Antibody Fv replacements against an HTH cro/C1-type domain

The target was an HTH cro/C1-type domain-containing protein from Actinomycetes.

Target sequence: MDDEMERRIGIAIRQWRIDAGLSQDELADRASLSRSAVQALETGRGSRLATLIRVLRALDRADALDALAPRTGPSPIEQLAAQRRADRRTSRAPRVGRRG

Starting Fv, with each chain numbered sequentially: VH: EVQLQQSGAELVRPGALVKLSCKASGFTYTDYVFHWVKQRPEQGLEWIGWIVSVTGKIIYDPRFRGKASITADTSSNTAYLQLSSLTSEDAAVYYCATGDDTNPGILAYWGQGTTLTVSA VL: DIQMTQSPSSLFASLGGKVTITCKASQDISKSLAWFQHKPGKGPRLLIHYTSKLAPGIPSRFSGSGSGRDYSFSISNLEPEDIATYYCLQSRSGRTFGGGTKLEIK

This is the structural model for those sequences.
Amino acid sequence: MDDEMERRIGIAIRQWRIDAGLSQDELADRASLSRSAVQALETGRGSRLATLIRVLRALDRADALDALAPRTGPSPIEQLAAQRRADRRTSRAPRVGRRG
Amino acid sequence: EVQLQQSGAELVRPGALVKLSCKASGFTYTDYVFHWVKQRPEQGLEWIGWIVSVTGKIIYDPRFRGKASITADTSSNTAYLQLSSLTSEDAAVYYCATGDDTNPGILAYWGQGTTLTVSA
Amino acid sequence: DIQMTQSPSSLFASLGGKVTITCKASQDISKSLAWFQHKPGKGPRLLIHYTSKLAPGIPSRFSGSGSGRDYSFSISNLEPEDIATYYCLQSRSGRTFGGGTKLEIK
């Protein structure tokens, strides 16, 4: 459902804004938007794609769009083979950091 | 109106550990952000860090990493500041602060402060 | 990290007068600047957020302005209760207080 997806995006935006310590007014000013446009996005009340992009840039979360890019990395089978080769060369796999 | 009540004054020995508390009341929202701020005599305010109570996300000023540990208990609306390996440099008044329902991340409401004294 | 240089460190002023305090950031903070009043024995009080927006209950004789790296705070029609130390706070990246300005009134 489009409404449900917009609501999920809005929840994520609000959480990222709060994590960054920004008010809605501050986010709006950085994104060159009105406060009401930010609030509409956060509550899932329909927003233009450009509004979402401006907000993501203002939050330094343009990386959230990387999930839309076509996959260009090795397949899961290729990744497994590479991991086995790396494990034979080293005694320990690198640590994976927590995502925020 | 939001009110923050901080725990009482502490007198501790060098090398010890202390845990200060800050209880919030009067909230009309759930996304609390608690800040901790240090003030030494004749010196300014220093921001220690903050916690988003709902998510548990924490940010520290680099000068306080390894010294300060911030936690929260959402069921009691209480934030905590733990200070370890205390020295005379840790003797200060410590404040908590939180935002309002419009701006959870600003320092809109402040506690009364907790005086920490470090002596042999 | 972002450094905040607040000027002056202290000042004297007359009742009914006007004072101006400045803060300069080490980099652009995009108006993410607040001003606080701190009196001995009490918690600080938020006066202004996001450069120029008065906090609830703060009289309009307090004002703020600025952009980029350079920010100003003014108090007009000074009253005896304005005797305090004033601080700026940047919130662009982490939080950094300015060094404070002690205001004395005669």
């Amino acid at each position: 459902m489009d409404d449900e997806m917009e609501r999920r995006i809005g929840i994520a935006i609000r959480q990222w804004r709060i994590d960054a310590g920004l008010s809605q007014d501050e986010l709006a000013d950085r994104a060159s938007l009105s406060r009401s446009a930010v609030q509409a996005l956060e509550t899932g009340r329909g927003s233009r794609l450009a509004t979402l992009i401006r907000v993501l840039r203002a939050l330094d979360r343009a990386d959230a769009l990387d999930a839309l890019a076509p996959r260009t990395g090795p397949s899961p089978i290729e990744q497994l083979a590479a991991q086995r080769r790396a494990d034979r060369r080293t005694s320990r796999a690198p640590r994976v950091g927590r995502r925020g | 109106e939001v009110q923050l009540q901080q725990s009482g004054a502490e007198l501790v020995r060098p090398g010890a550990l202390v845990k200060l508390s800050c209880k919030a009341s009067g909230f009309t929202y759930t996304d609390y952000v608690f800040h901790w701020v240090k003030q030494r005599p004749e010196q300014g305010l220093e921001w220690i860090g903050w916690i988003v109570s709902v998510t548990g996300k924490i940010i520290y000023d680099p000068r306080f990493r390894g010294k300060a540990s911030i936690t929260a208990d959402t069921s009691s609306n209480t934030a905590y500041l733990q200070l370890s390996s205390l020295t005379s440099e840790d003797a200060a008044v410590y404040y908590c602060a939180t935002g309002d329902d419009t701006n959870p991340g600003i320092l809109a409401y402040w506690g009364q402060g907790t005086t920490l004294t470090v002596s042999a | 990290d972002i450094q905040m240089t607040q000027s002056p460190s202290s000042l004297f002023a007359s009742l009914g007068g006007k004072v101006t305090i400045t803060c300069k950031a080490s980099q652009d903070i995009s108006k993410s600047l607040a001003w606080f009043q701190h009196k001995p024995g009490k918690g600080p009080r938020l006066l202004i957020h996001y450069t120029s927006k008065l906090a609830p209950g703060i009289p309009s004789r307090f004002s703020g302005s600025g952009s980029g790296r350079d920010y100003s705070f003014s108090i007009s029609n000074l009253e005896p209760e304005d005797i305090a130390t004033y601080y700026c706070l940047q919130s662009r990246s982490g939080r950094t207080f300015g060094g404070g300005t002690k205001l004395e009134i005669k």

Every structure and binding effect described here was predicted by computation, not measured.

Step 1. Light Y50E replaced a CDR-L2 tyrosine that lay against target E26 and D29 and hydrogen-bonded to D29. Predicted binding was reduced, and the parent sequence was kept. The variant could not be placed reliably, but a carboxylate would probably be unwelcome beside two acidic residues.

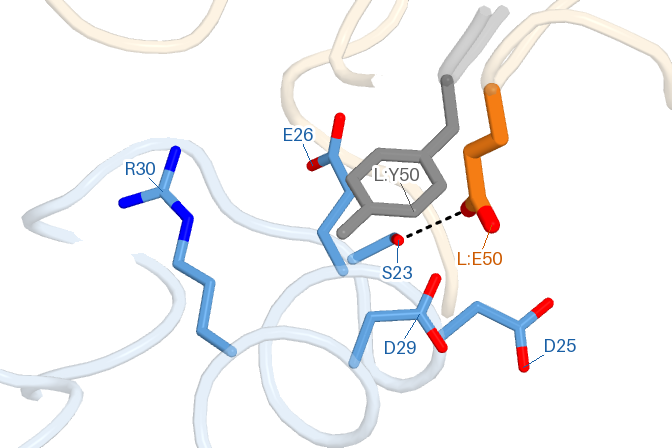
Light Y50E near target E26, D29 and R30, with the old side chain gray, the new one orange and target residues blue. These views use one predicted model apiece and draw its polar contacts as dashes; the text follows the consensus of the predictions, so the two can differ.

Step 2. Heavy V52T altered a CDR-H2 valine resting on target I18. Predicted binding was essentially unchanged, so valine stayed. The threonine hydrogen-bonded to target D19, while heavy V54 and T55 reached target Q15 and D19. These additions may simply have offset the lost hydrophobic contact.

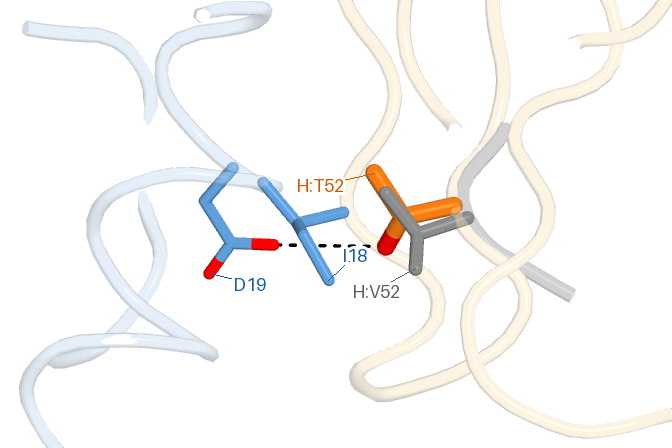
Heavy V52T with target I18 and D19.

Step 3. Heavy W50Y exchanged a CDR-H2 tryptophan that covered target I18 through G21. The result was a large predicted gain, and this became the parent sequence. The tyrosine hydrogen-bonded to target Q15 and D19. Heavy V33 now packed against target I18 and light R95 bonded to its backbone, although light Y50 lost its bond to target D29. A smaller ring with a hydroxyl probably suited this polar helix end and let its neighbors settle in.

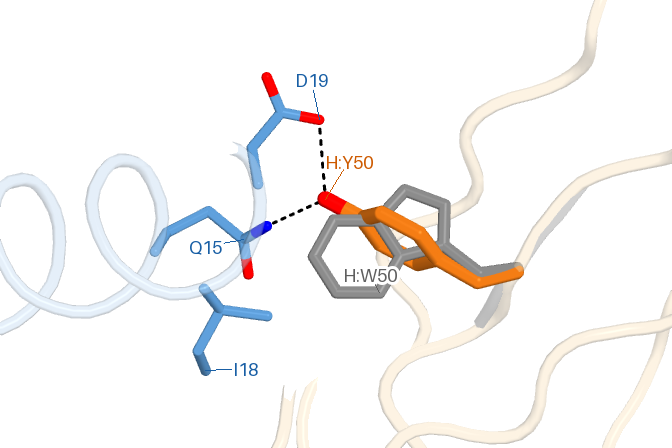
Heavy W50Y with target Q15, I18 and D19, the old binder overlaid on the new pose.

Step 4. Heavy G105P replaced a CDR-H3 glycine that only grazed target I18 and G21. This was predicted to be damaging and was dropped. Proline made no lasting contact. Heavy T102 and N103 found bonds to target Q24 and S23, but N103 lost its hold on target G21 and L22. The loop may have needed a conformation that glycine allows.

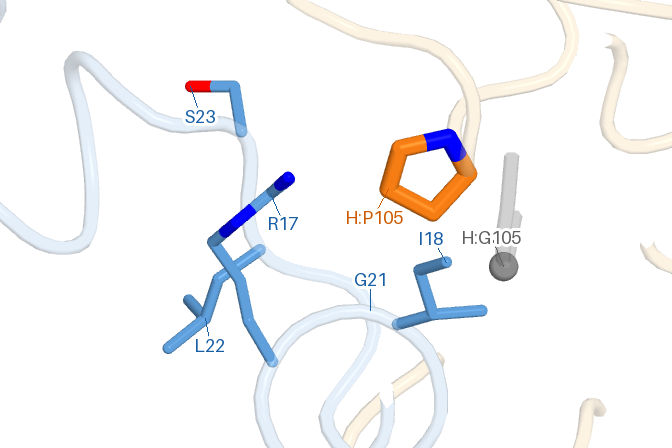
Heavy G105P with target R17, I18 and G21 through S23.

Step 5. Heavy N103D changed a CDR-H3 asparagine that packed against target L22 and S23 and hydrogen-bonded to E26 and the G21 backbone. The variant was a poorer predicted binder, so asparagine remained. Aspartate touched target S23 and bonded to its backbone, but lost both original bonds, probably because it lacks the amide's hydrogen-bond donor.

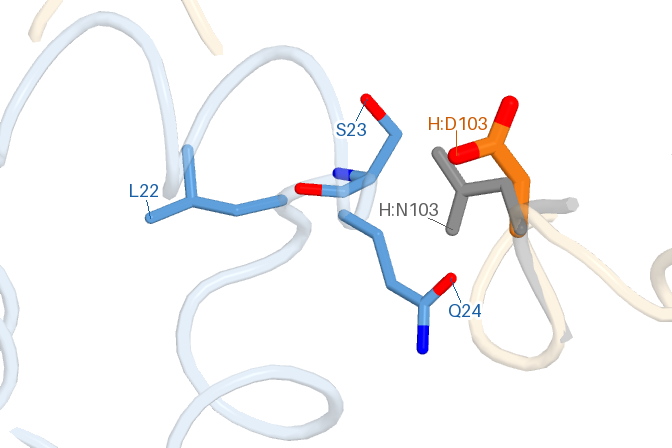
Heavy N103D with target L22, S23 and Q24, the old binder overlaid on the new pose.

Step 6. Light Y50R replaced the tyrosine that now rested on target L22 and E26. Predicted binding was weaker, and the parent sequence stood. Arginine still met target L22, but lay near the like charge of R30, and light S32, H49 and S91 lost hydrogen bonds to the target. With both charges disfavored, this mixed surface seemed to prefer a neutral ring.

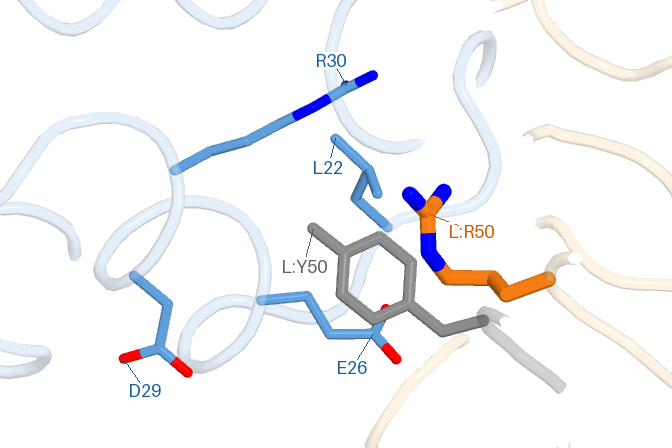
Light Y50R with target L22, E26, D29 and R30.

Step 7. Light S32K lengthened a CDR-L1 serine that hydrogen-bonded to target R30. A large predicted loss followed, and the replacement was discarded. Lysine touched target A20, bonded to the L59 backbone and formed a salt bridge with D60. Light Y50 gained a bond to target R30, but light S30 and position 32 lost theirs. The new salt bridge apparently could not compensate for bringing a positive charge into the neighborhood of that arginine.

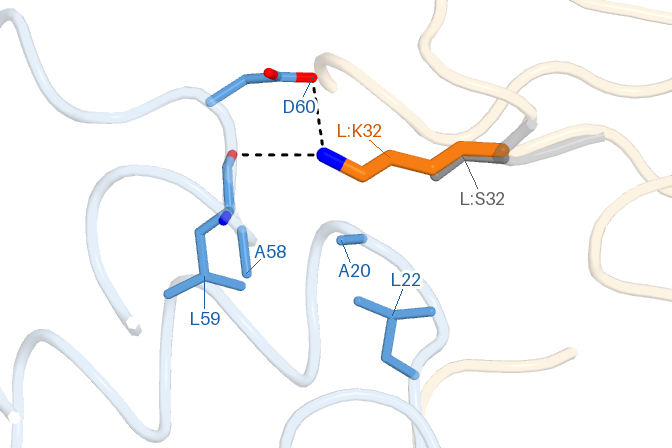
Light S32K with target A20, L22, L59 and D60, the old binder overlaid on the new pose.

Step 8. Light S32L replaced the same serine, the hydrogen-bond partner of target R30. Predicted binding was improved, and leucine joined heavy Y50 in the parent sequence. It packed against target A20, L22 and R30. Light Y50 also came to rest on that arginine, and the positive charge of light R92 no longer lay close to it. An uncharged side chain of this reach probably filled space that serine had left open.

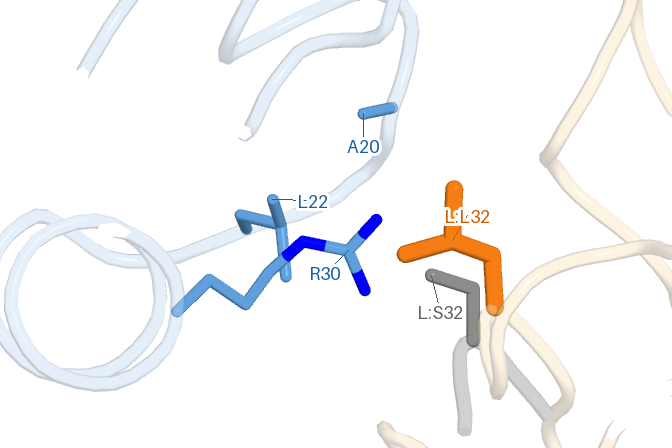
Light S32L with target A20, L22 and R30.

Step 9. Heavy Y50W restored tryptophan where tyrosine hydrogen-bonded to target Q15 and D19. The reversal gave a predicted loss, so tyrosine was retained. Tryptophan lay on target I18 and D19 without either bond, and heavy V33 and light R95 lost their contacts with target I18. This supported the reading that both the hydroxyl and the smaller ring mattered.

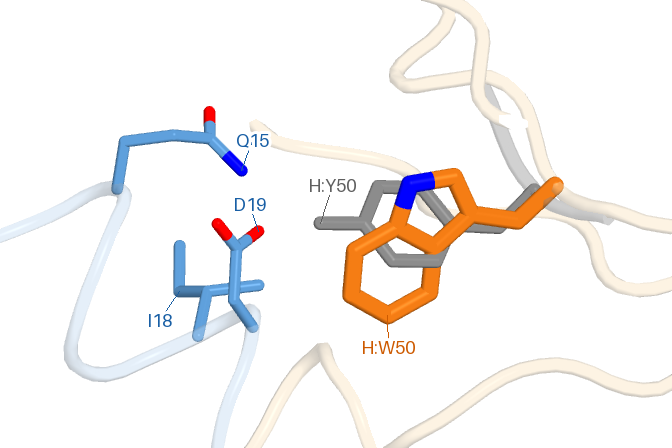
Heavy Y50W with target Q15, I18 and D19.

Step 10. Heavy G105P was tried in the new parent sequence, where the glycine still brushed target I18 and G21. Predicted binding was much weaker, and glycine stayed. Proline only skimmed target G21. Heavy D101 gained salt bridges to target R14 and R17, but heavy N103 lost its contacts with target G21, L22 and E26. Again, the likely cost was a displaced asparagine.

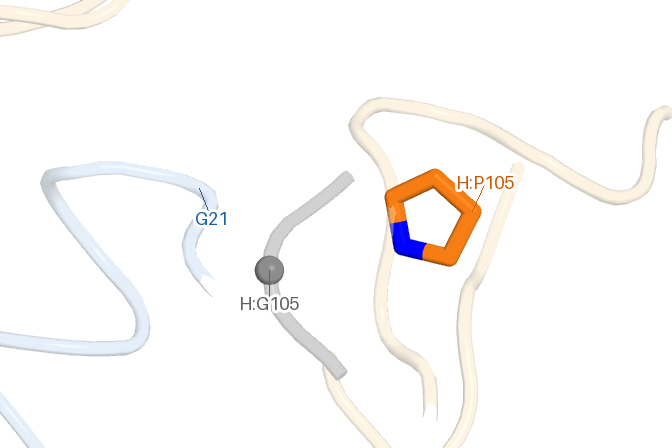
Heavy G105P with target G21, the old binder overlaid on the new pose.

Step 11. Heavy N103D was also repeated, replacing the amide that bonded to target G21 and E26 and lay against L22 and S23. It was predicted to be strongly damaging and was not kept. Aspartate preserved the packing but made neither bond, and its charge sat close to target E26, probably turning an attraction into a repulsion.

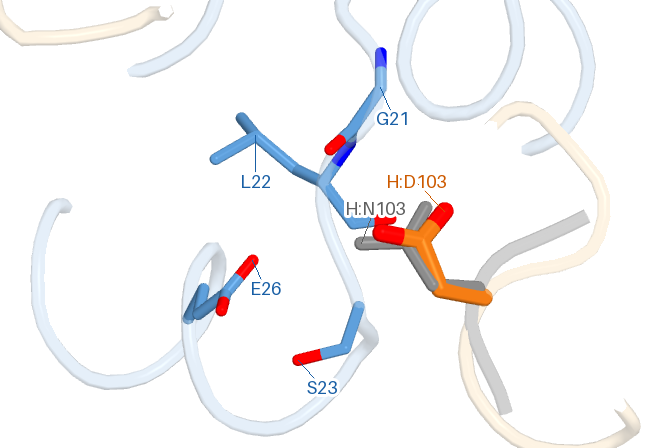
Heavy N103D with target G21, L22, S23 and E26.

Step 12. Heavy G105Y put an aromatic ring on the glycine that lightly touched target I18 and G21. This was a far poorer predicted binder, leaving the parent sequence in place. No dependable pose emerged, so contacts could not explain the result. Like proline, tyrosine may have been incompatible with the loop's shape or the room available.

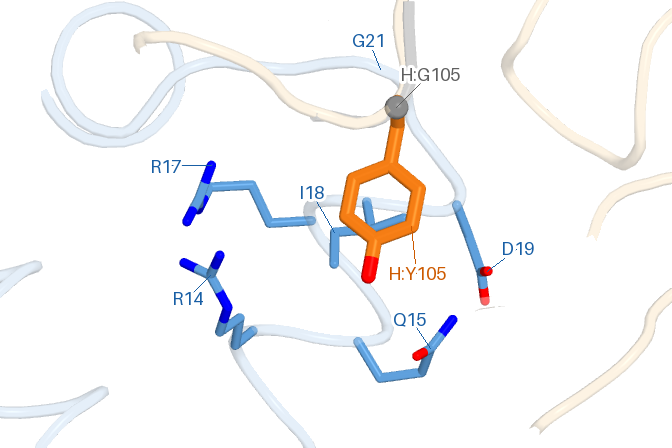
Heavy G105Y with target R14, Q15, R17, I18, D19 and G21, the variant overlaid on the earlier design's pose.

Step 13. Light L32T shortened the leucine that packed against target A20, L22 and R30. Predicted binding was reduced, and leucine was kept. Threonine made only glancing contact with all three, suggesting that it, like serine, was too short to fill the site.

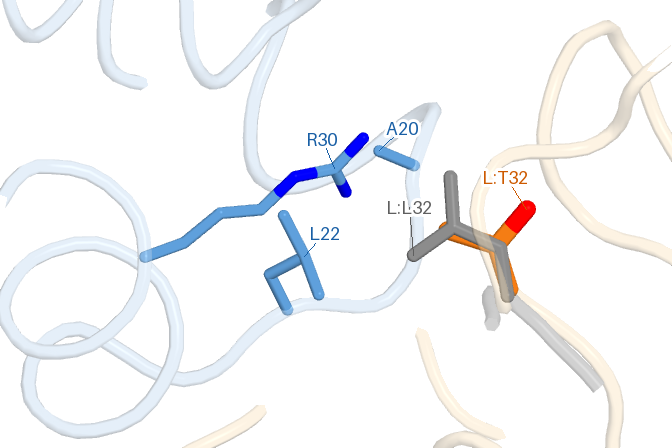
Light L32T with target A20, L22 and R30.

Step 14. Light H49K replaced a framework histidine hydrogen-bonded to target E26. The change was predicted to be tolerated, without a gain, so histidine remained. Lysine hardly reached the glutamate and formed no salt bridge. The histidine's bond may therefore have contributed little.

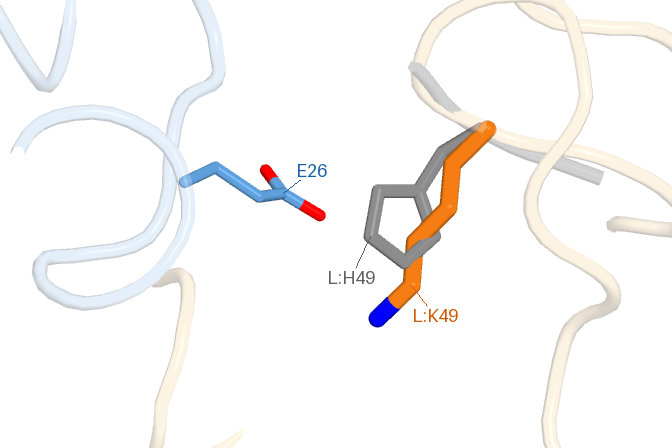
Light H49K with target E26.

Step 15. Light L32Q offered a polar side chain in place of the leucine lying on target A20, L22 and R30. Predicted binding was about the same, and the parent sequence was retained. Glutamine hydrogen-bonded to target R30 and the A20 backbone, while heavy N103 lost its bond to target E26 and light Y50 its packing on target R30. Adequate reach without charge seemed to matter more here than hydrophobicity alone.

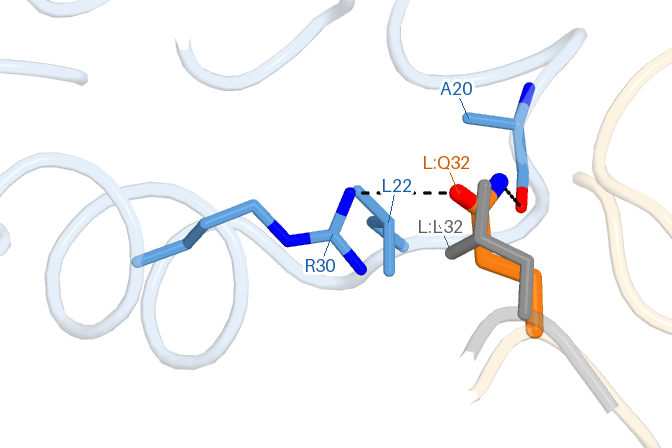
Light L32Q with target A20, L22 and R30.

The best design carried heavy W50Y and light S32L. It had a confidently modelled interface and was a far better predicted binder than the starting Fv.

Final sequence: VH: EVQLQQSGAELVRPGALVKLSCKASGFTYTDYVFHWVKQRPEQGLEWIGYIVSVTGKIIYDPRFRGKASITADTSSNTAYLQLSSLTSEDAAVYYCATGDDTNPGILAYWGQGTTLTVSA VL: DIQMTQSPSSLFASLGGKVTITCKASQDISKLLAWFQHKPGKGPRLLIHYTSKLAPGIPSRFSGSGSGRDYSFSISNLEPEDIATYYCLQSRSGRTFGGGTKLEIK

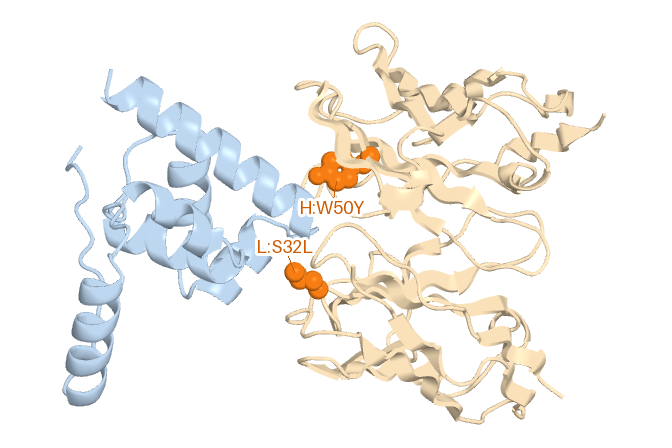
The final complex, with the target pale blue, the binder pale orange and the side chains that differ from the start as orange spheres.

The predictions favored a binder that gripped the target's helix end at Q15 to A20, the G21 to S23 loop, and E26 and R30 on the next helix. Heavy 50 was best as tyrosine, bonding to target Q15 and D19. Heavy 103 needed the neutral amide of asparagine for target G21 and E26, with glycine at heavy 105 probably allowing the loop to present it. Light 32 favored an uncharged side chain long enough to reach target A20 and R30, either leucine or glutamine, and light 50 favored tyrosine over target L22, E26 and R30. Heavy 52 and light 49 tolerated the replacements tried.

The predictions argued against tryptophan at heavy 50, proline or tyrosine at heavy 105, and short side chains at light 32. They also disfavored acids near target E26 and positive charges near target R30, even when a salt bridge formed elsewhere.